Mutations in a minibinder designed against a Paenibacillus XRE family transcriptional regulator

The starting design is a 70-residue minibinder whose two helices lie against a helix near the C-terminus of the target, an XRE family transcriptional regulator from Paenibacillus. All structures and binding effects described here are computed, and none was measured in an experiment.

Target sequence: MFTERLTKLRLSKSLTHQDMADKLGMTRQGYGYYESGKRTVDSETLAALADILEVDTDYLLGRTSQPKSLQDETGIAFYGGPDQYSQDEIEVMEAALKAYREQKKKLLR

Starting design: SERREERRRLIREFRQFLEDLEEELEEILNAFRKSTDPEDRRILMRAFFKLLEDGEREIRRRIRKIEALQ

Co-folded model of the target and the binder:
């Protein structure tokens, strides 16, 4: 969901991988890793992506169907119920923890 | 030798550091899974990735120190 939304939003703005990398201050390959899911997103990068793509971070995380916040009166509803949107966040954190465990294994070998 | 003993101590401490870091990451992830408050979730996710970033920096520091005693 996150990588799919990221790719769709970038393409809707007619931005290349290089354009995104320049705006984020990283290499084209480094940015491409975010879209492929090979690199985990931190909170500061997530905020920068939301700013560049002109959406709320909630949309990138799958918390809402609206790309830009028009929900100033309904802010409480961002996380109502068992939350499919938080599943994408859990998946990102789980992938990062898995990568750490693999690194730890190599370091202790 | 004294260098060999110090190196072994640093390796034991490094192993303990790696286990402690994994445990902390797991604790933050578990708290994230249990949280229903969106602000708490943002804080926990930010804390999780900051811990990873700081931990990787500390890993490099400890490895350099161990290598200096070879």
């Amino acid at each position: 969901m996150f990588t799919e939304r990221l790719t769709k939003l970038r393409l809707s703005k007619s931005l290349t991988h290089q354009d995104m990398a320049d705006k984020l201050g990283m290499t084209r390959q480094g940015y491409g890793y975010y879209e492929s899911g090979k690199r985990t997103v931190d909170s500061e990068t997530l905020a920068a992506l939301a700013d560049i793509l002109e959406v709320d971070t909630d949309y990138l995380l799958g918390r809402t169907s609206q790309p830009k916040s028009l929900q100033d009166e309904t802010g409480i509803a961002f996380y109502g119920g068992p939350d499919q949107y938080s599943q994408d966040e859990i998946e990102v954190m789980e992938a990062a923890l898995k990568a750490y465990r693999e690194q730890k294994k190599k370091l202790l070998r | 030798s004294e260098r060999r003993e110090e190196r072994r101590r640093l390796i034991r401490e490094f192993r303990q550091f790696l286990e402690d870091l994994e445990e902390e990451l797991e604790e933050i992830l578990n708290a994230f899974r249990k949280s229903t408050d969106p602000e708490d979730r943002r804080i926990l996710m930010r804390a999780f990735f900051k811990l990873l970033e700081d931990g990787e920096r500390e890993i490099r520091r400890r490895i350099r120190k161990i290598e200096a005693l070879q």

Binder residues Leu29, Phe32, Met45, Phe48 and Phe49 gather around target Met93. Further along, binder Leu18, Leu21, Leu25 and Leu52 meet target Tyr100, while Phe14 and Arg15 reach target Leu107 and Leu108. Glutamates on the first binder helix form salt bridges with target Arg101 and Lys104. Each step mutates the best design so far, called the parent, and is compared with it.

Step 1, p.Arg41Lys/p.Arg42Trp/p.Phe48Gln, is predicted to bind much worse. In the parent, binder Arg41 hydrogen-bonds to target Ser86, Phe48 rests against target Met93 and Ala96, and Arg42 makes no lasting contact. The variant cannot be placed reliably, so its contacts are unknown. A polar glutamine on that nonpolar patch is a plausible cause, though it is not tested alone.

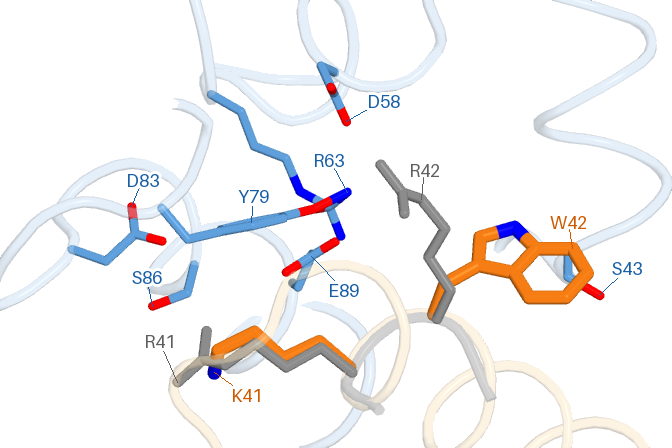
Mutations p.Arg41Lys/p.Arg42Trp on the parent's pose near target Asp83, Ser86 and Glu89, with old side chains gray, new ones orange and target residues blue. Dashes in these pictures mark polar contacts in a single prediction; a bond that most other predictions lack is treated as absent in the text.

In step 2, p.Leu29Met/p.Arg46Thr/p.Phe48Val, predicted binding is far worse, again without a dependable pose. Binder Leu29 originally touches target Met93 and Glu94, whereas Arg46 has no regular partner. Valine keeps position 48 hydrophobic, but it is smaller than phenylalanine and less favorable in a helix, so it may leave Met93 and Ala96 poorly covered.

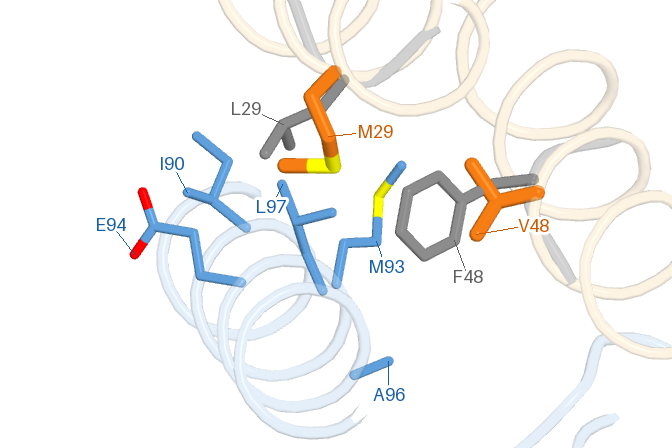
Mutations p.Leu29Met/p.Phe48Val on the parent's pose, with target Met93, Glu94 and Ala96.

For step 3, p.Glu19Leu/p.Glu22Gln/p.Glu26Gln, the prediction is much worse binding. These mutations neutralize the binder glutamates that pair with target Arg101 and Lys104, and no trustworthy pose emerges. Glutamine can hydrogen-bond but cannot form a salt bridge, which suggests that this basic stretch needs an opposing charge.

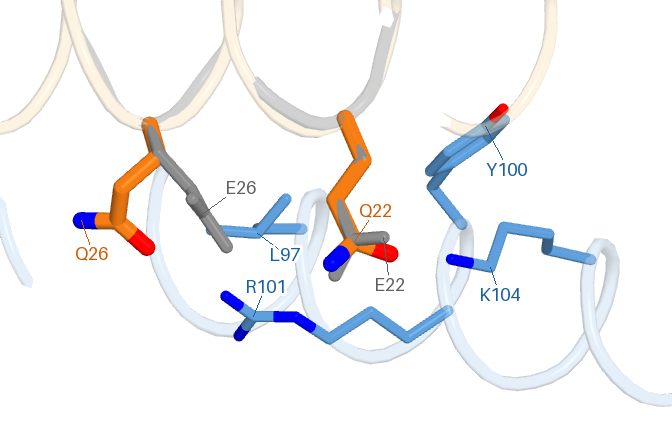
Mutations p.Glu22Gln/p.Glu26Gln on the parent's pose, with target Tyr100, Arg101 and Lys104.

Step 4, p.Asp37Ser/p.Met45Phe, is predicted to bind better and becomes the parent. On the second binder helix, Phe45 keeps the methionine's contacts with target Glu89 and Met93 and adds Val92. The pose shifts, and binder Glu26 now also meets target Leu97. The broad ring may cover this surface more fully, although a contribution from loop position 37, which stays clear of the target, cannot be excluded.

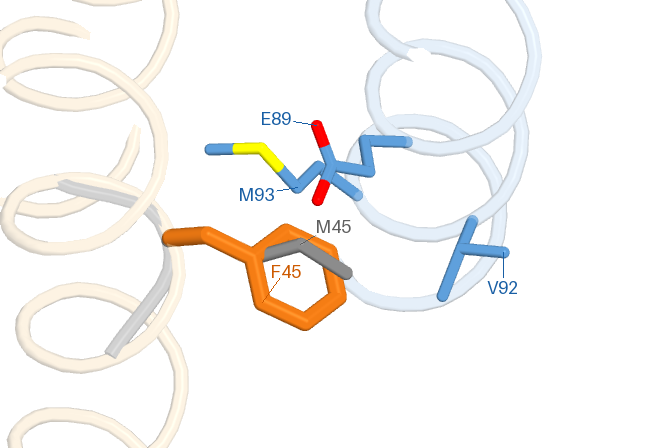
Mutation p.Met45Phe with target Glu89, Val92 and Met93, the old binder overlaid on the new pose.

Step 5, p.Glu19Leu/p.Asp40Asn/p.Ile43Lys, leaves predicted binding about the same, and the parent stays. Leu19 only grazes target Lys104, where the glutamate formed a salt bridge, and positions 40 and 43 have no stable contact before or after. The pose moves, separating binder Arg41 from target Ser86. Glu19 therefore looks dispensable, pointing to Glu22 or Glu26 as the likelier cause in step 3.

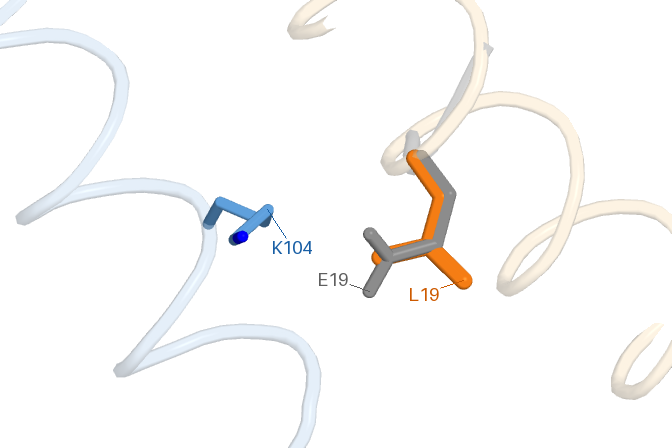
Mutation p.Glu19Leu with target Lys104, the old binder overlaid on the new pose.

With p.Pro38Lys/p.Glu39Ser/p.Asp54Tyr in step 6, predicted binding is essentially unchanged, and the mutations are not kept. The pose shifts and Lys38 lacks the proline's contact with target Tyr79, apparently at little cost. Binder positions 39 and 54 engage the target in neither design.

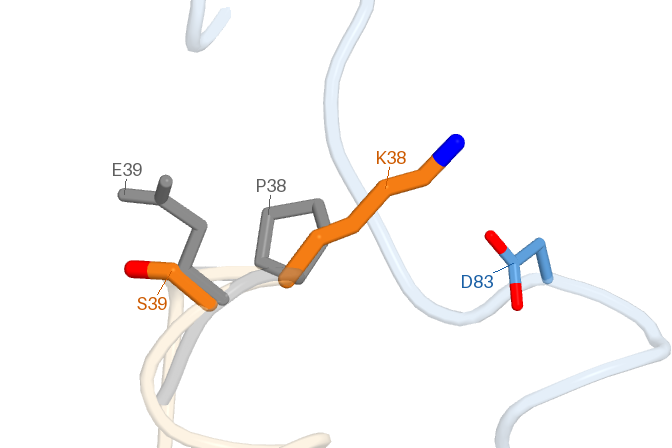
Mutations p.Pro38Lys/p.Glu39Ser near target Asp83, the old binder overlaid on the new pose.

Step 7, p.Glu22Lys/p.Phe32His/p.Pro38Arg, is predicted to bind worse. In an altered pose, Lys22 still lies against target Tyr100 and Arg101, but a positive charge replaces the salt bridges to Arg101 and Lys104. His32 hydrogen-bonds to target Glu89 and retains Met93, yet gives up the phenylalanine's contacts with Ser86 and Ile90. Arg38 leaves target Tyr79 and merely brushes Gln66 and Tyr85. Either the charge reversal or the smaller, more polar ring could explain the decline.

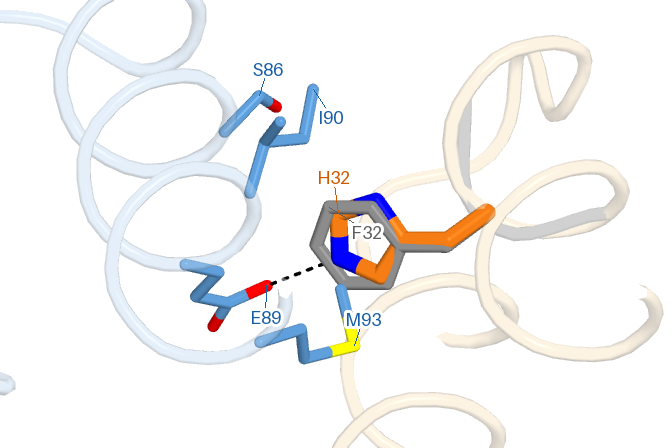
Mutation p.Phe32His with target Ser86, Glu89, Ile90 and Met93, the old binder overlaid on the new pose.

Step 8, p.Ile11Arg/p.Ala31Met/p.Leu51Ile, is predicted to bind far better and becomes the parent. None of these binder positions previously held a contact. Now Met31, on the first helix, reaches target Thr7 and Leu11, and Ile51, on the second, meets target Ser14 and Thr16; Arg11 remains unengaged. Binder Glu24 gains a salt bridge to target Arg10 and contact with Thr16, and Asp20 meets target Arg28, while the Glu19 bridge to target Lys104 disappears. The gain plausibly comes from engaging the target's N-terminal region as a second surface, with the long methionine reaching where alanine cannot. No mutation is isolated, however.

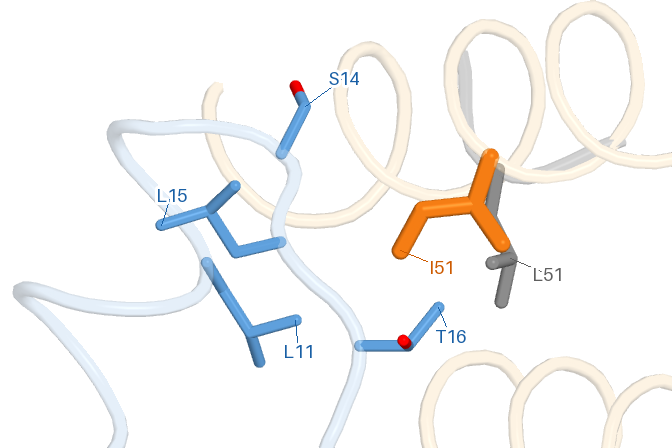
Mutation p.Leu51Ile with target Leu11, Ser14, Leu15 and Thr16, the old binder overlaid on the new pose.

Step 9, p.Ser37Arg/p.Leu44Arg, gives much worse predicted binding. Binder Leu44 lightly touches target Leu11, whereas neither arginine finds a partner. Binder Asp20 and Glu23 also lose target Arg28, and Glu24 loses Thr16. Added positive charge near hydrophobic Leu11 and its basic neighbors may unsettle the whole N-terminal surface.

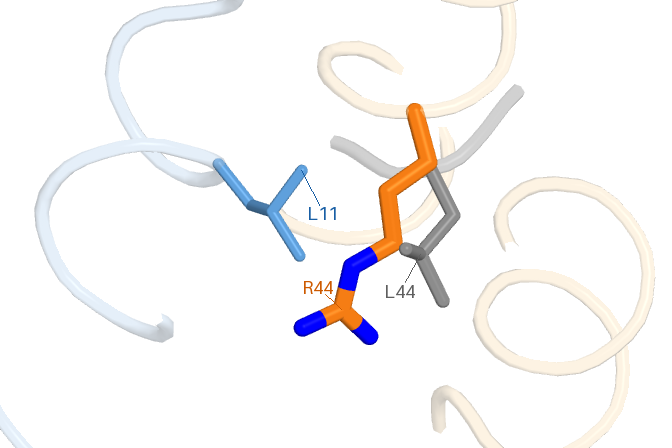
Mutation p.Leu44Arg with target Leu11.

In step 10, p.Glu24Leu/p.Leu25Pro/p.Phe48Leu is predicted to bind far worse. Binder Glu24 forms salt bridges with target Arg10 and Arg28 and hydrogen-bonds to the side chain and backbone of His17; leucine only lies against Leu15 and Thr16. Pro25 keeps target Leu97 but loses Tyr100, and Leu48 keeps Met93 but loses Ala96. Binder Phe14 and Arg15 leave target Leu107 and Leu108, consistent with proline distorting the first helix. New contacts from binder Glu27 to target Arg10 and Leu11 do not appear to compensate.

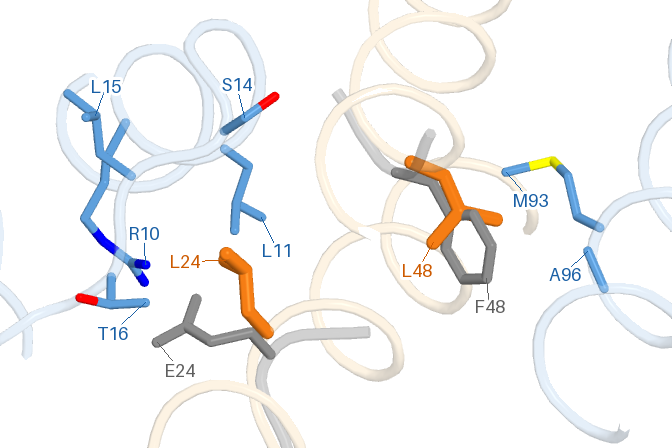
Mutations p.Glu24Leu/p.Phe48Leu with target Arg10, Leu15, Thr16, Met93 and Ala96.

The step 11 variant, p.Leu25Met/p.Ala47Arg, is also predicted to bind much worse. Met25 preserves the leucine's contacts with target Leu97 and Tyr100, but Arg47 loses the alanine's contact with target Leu11. The pose shifts, and the binder's acidic residues disengage from target Arg10 and, at positions 20 and 23, from Arg28. These losses suggest that a bulky cation fits poorly at position 47, though the methionine may contribute.

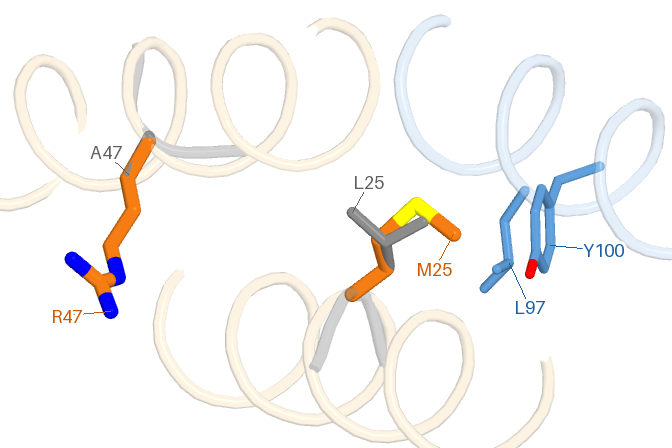
Mutations p.Leu25Met/p.Ala47Arg with target Leu97 and Tyr100, the old binder overlaid on the new pose.

For p.Leu25Val/p.Glu26His in step 12, predicted binding is far worse. The shorter Val25 loses target Tyr100 and scarcely reaches Leu97. His26 stays against Leu97 but lacks the salt bridge to target Arg101, although binder Glu22 gains some contact with that arginine. Poorer hydrophobic filling and the missing charge are both reasonable explanations.

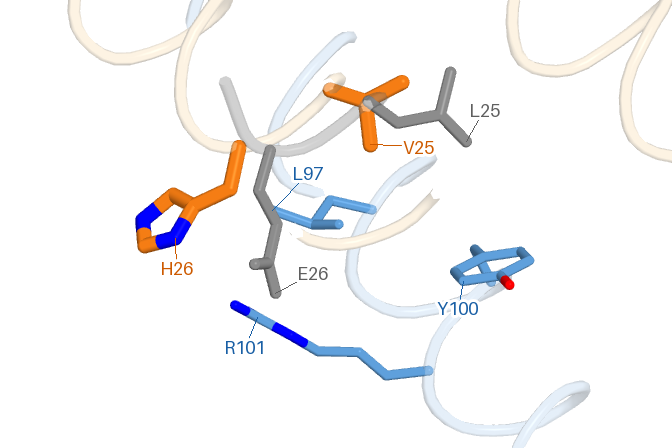
Mutations p.Leu25Val/p.Glu26His with target Leu97, Tyr100 and Arg101.

Step 13, p.Arg15Lys/p.Arg42Ala, is predicted to bind about as well as the parent, which is retained. Lys15 rests against target Leu108 as arginine does, presumably through the nonpolar stem both share. Binder position 42 has no persistent contact in either form.

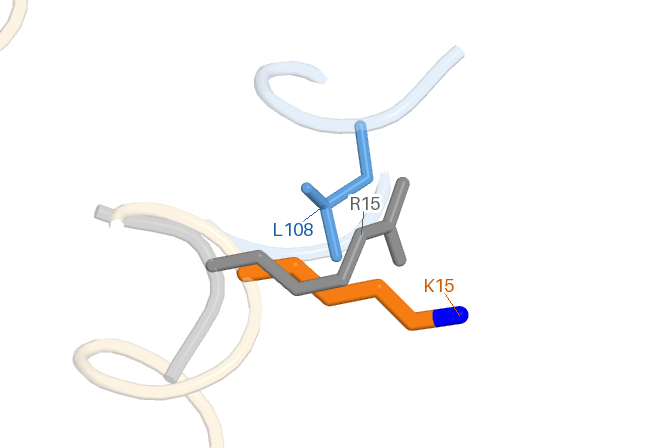
Mutation p.Arg15Lys with target Leu108.

Step 14, p.Glu23Gln/p.Ala47Ser, is predicted to bind much worse. Gln23 loses the salt bridge to target Arg28, while Ser47 still touches target Leu11. Binder Asp20 also leaves Arg28, and Glu24 loses target Thr16 and the His17 backbone. Binder Met31 and Lys34 pick up target Lys8 and Glu4, respectively, suggesting that this surface rearranges. The lost charge, or a hydroxyl beside Leu11, may disrupt the polar network.

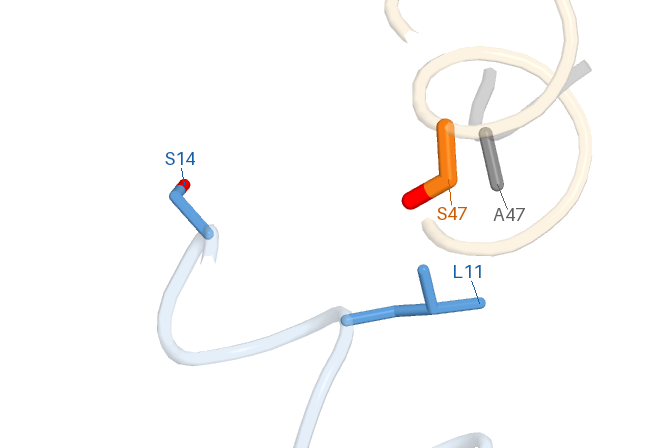
Mutation p.Ala47Ser with target Leu11 and Ser14.

Predicted binding is worse in step 15, p.Ile28Met/p.Met31Ser/p.Ser37His. Met28 maintains the isoleucine's contact with target Leu11, and loop position 37 stays unengaged, but Ser31 loses both Thr7 and Leu11. Binder Leu44 settles against Leu11 and Arg41 hydrogen-bonds to target Ser86, seemingly without making up the loss. Together with step 8, this supports a long nonpolar side chain at position 31.

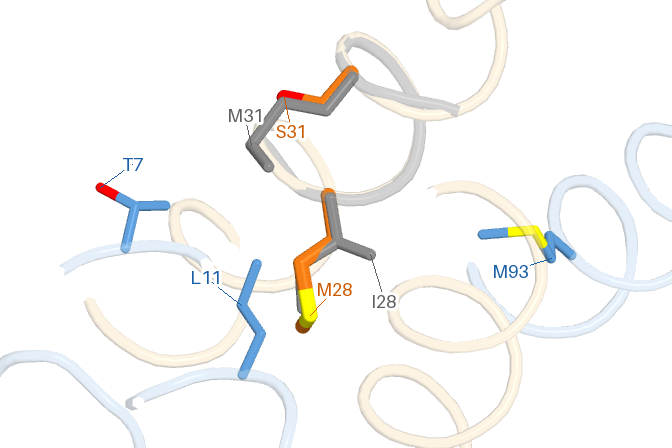
Mutations p.Ile28Met/p.Met31Ser with target Thr7, Leu11 and Met93.

Step 16, p.Glu24Leu/p.Asp40Glu/p.Phe48Leu, is predicted to bind far worse. Leu24 only skims target Arg10, Leu11 and Thr16, without the glutamate's salt bridges and hydrogen bonds. Glu40 touches target Lys8 but lacks the aspartate's salt bridge, and Leu48 again loses target Ala96. Among other adjustments, binder Asp20 leaves target Arg28 and Phe45 gains Val92. The leucines of step 10 thus accompany a large decline even without the proline, although their separate effects remain unresolved.

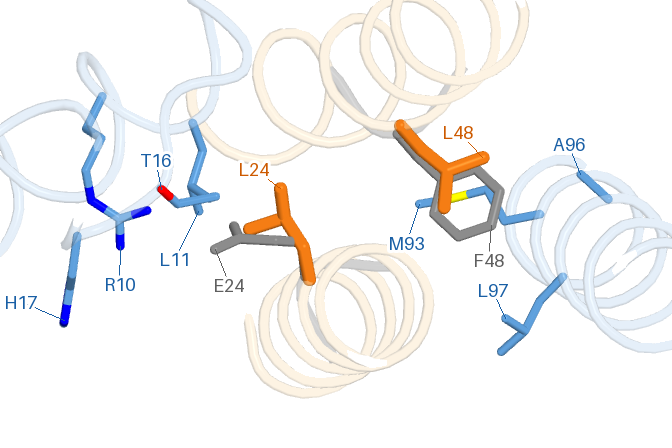
Mutations p.Glu24Leu/p.Phe48Leu with target Arg10, Thr16, His17, Met93 and Ala96.

The best design overall comes from step 8 and carries p.Ile11Arg/p.Ala31Met/p.Asp37Ser/p.Met45Phe/p.Leu51Ile. It is predicted to bind far better than the starting design, with a confidently modelled interface.

Final design: SERREERRRLRREFRQFLEDLEEELEEILNMFRKSTSPEDRRILFRAFFKILEDGEREIRRRIRKIEALQ

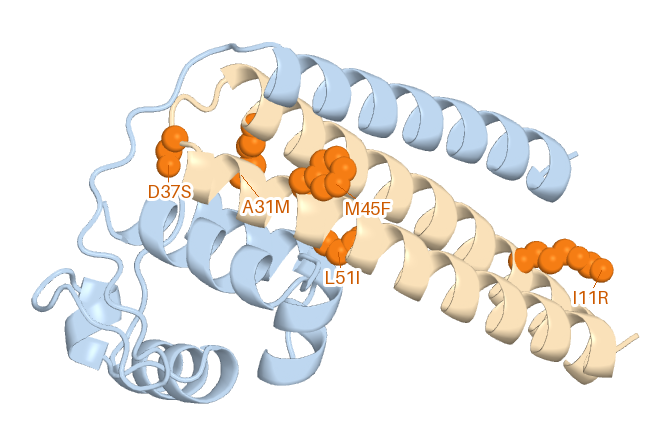
The final complex, with the target pale blue, the binder pale orange and side chains that differ from the start shown as orange spheres.

The predictions favor a binder that engages both the C-terminal helix and the N-terminal region of this target, although the grouped mutations make each positional preference an inference. On the C-terminal helix, they favor phenylalanines at binder positions 32, 45 and 48 around target Met93, leucine at 25 against Leu97 and Tyr100, and glutamates at 22 and 26 facing the basic stretch of Arg101 and Lys104. In the N-terminal region, they favor nonpolar Met31 and small Ala47 beside target Leu11, Ile51 against Ser14 and Thr16, and acidic residues at 20, 23 and 24 facing the patch formed by Arg10, His17 and Arg28. Binder positions 15, 19, 38, 39, 42 and 54 appear tolerant of the changes seen in the neutral steps. The predictions argue against shrinking the central hydrophobic side chains, removing or reversing the charges at 22, 23, 24 and 26, placing arginine beside target Leu11, and putting proline within the first binder helix.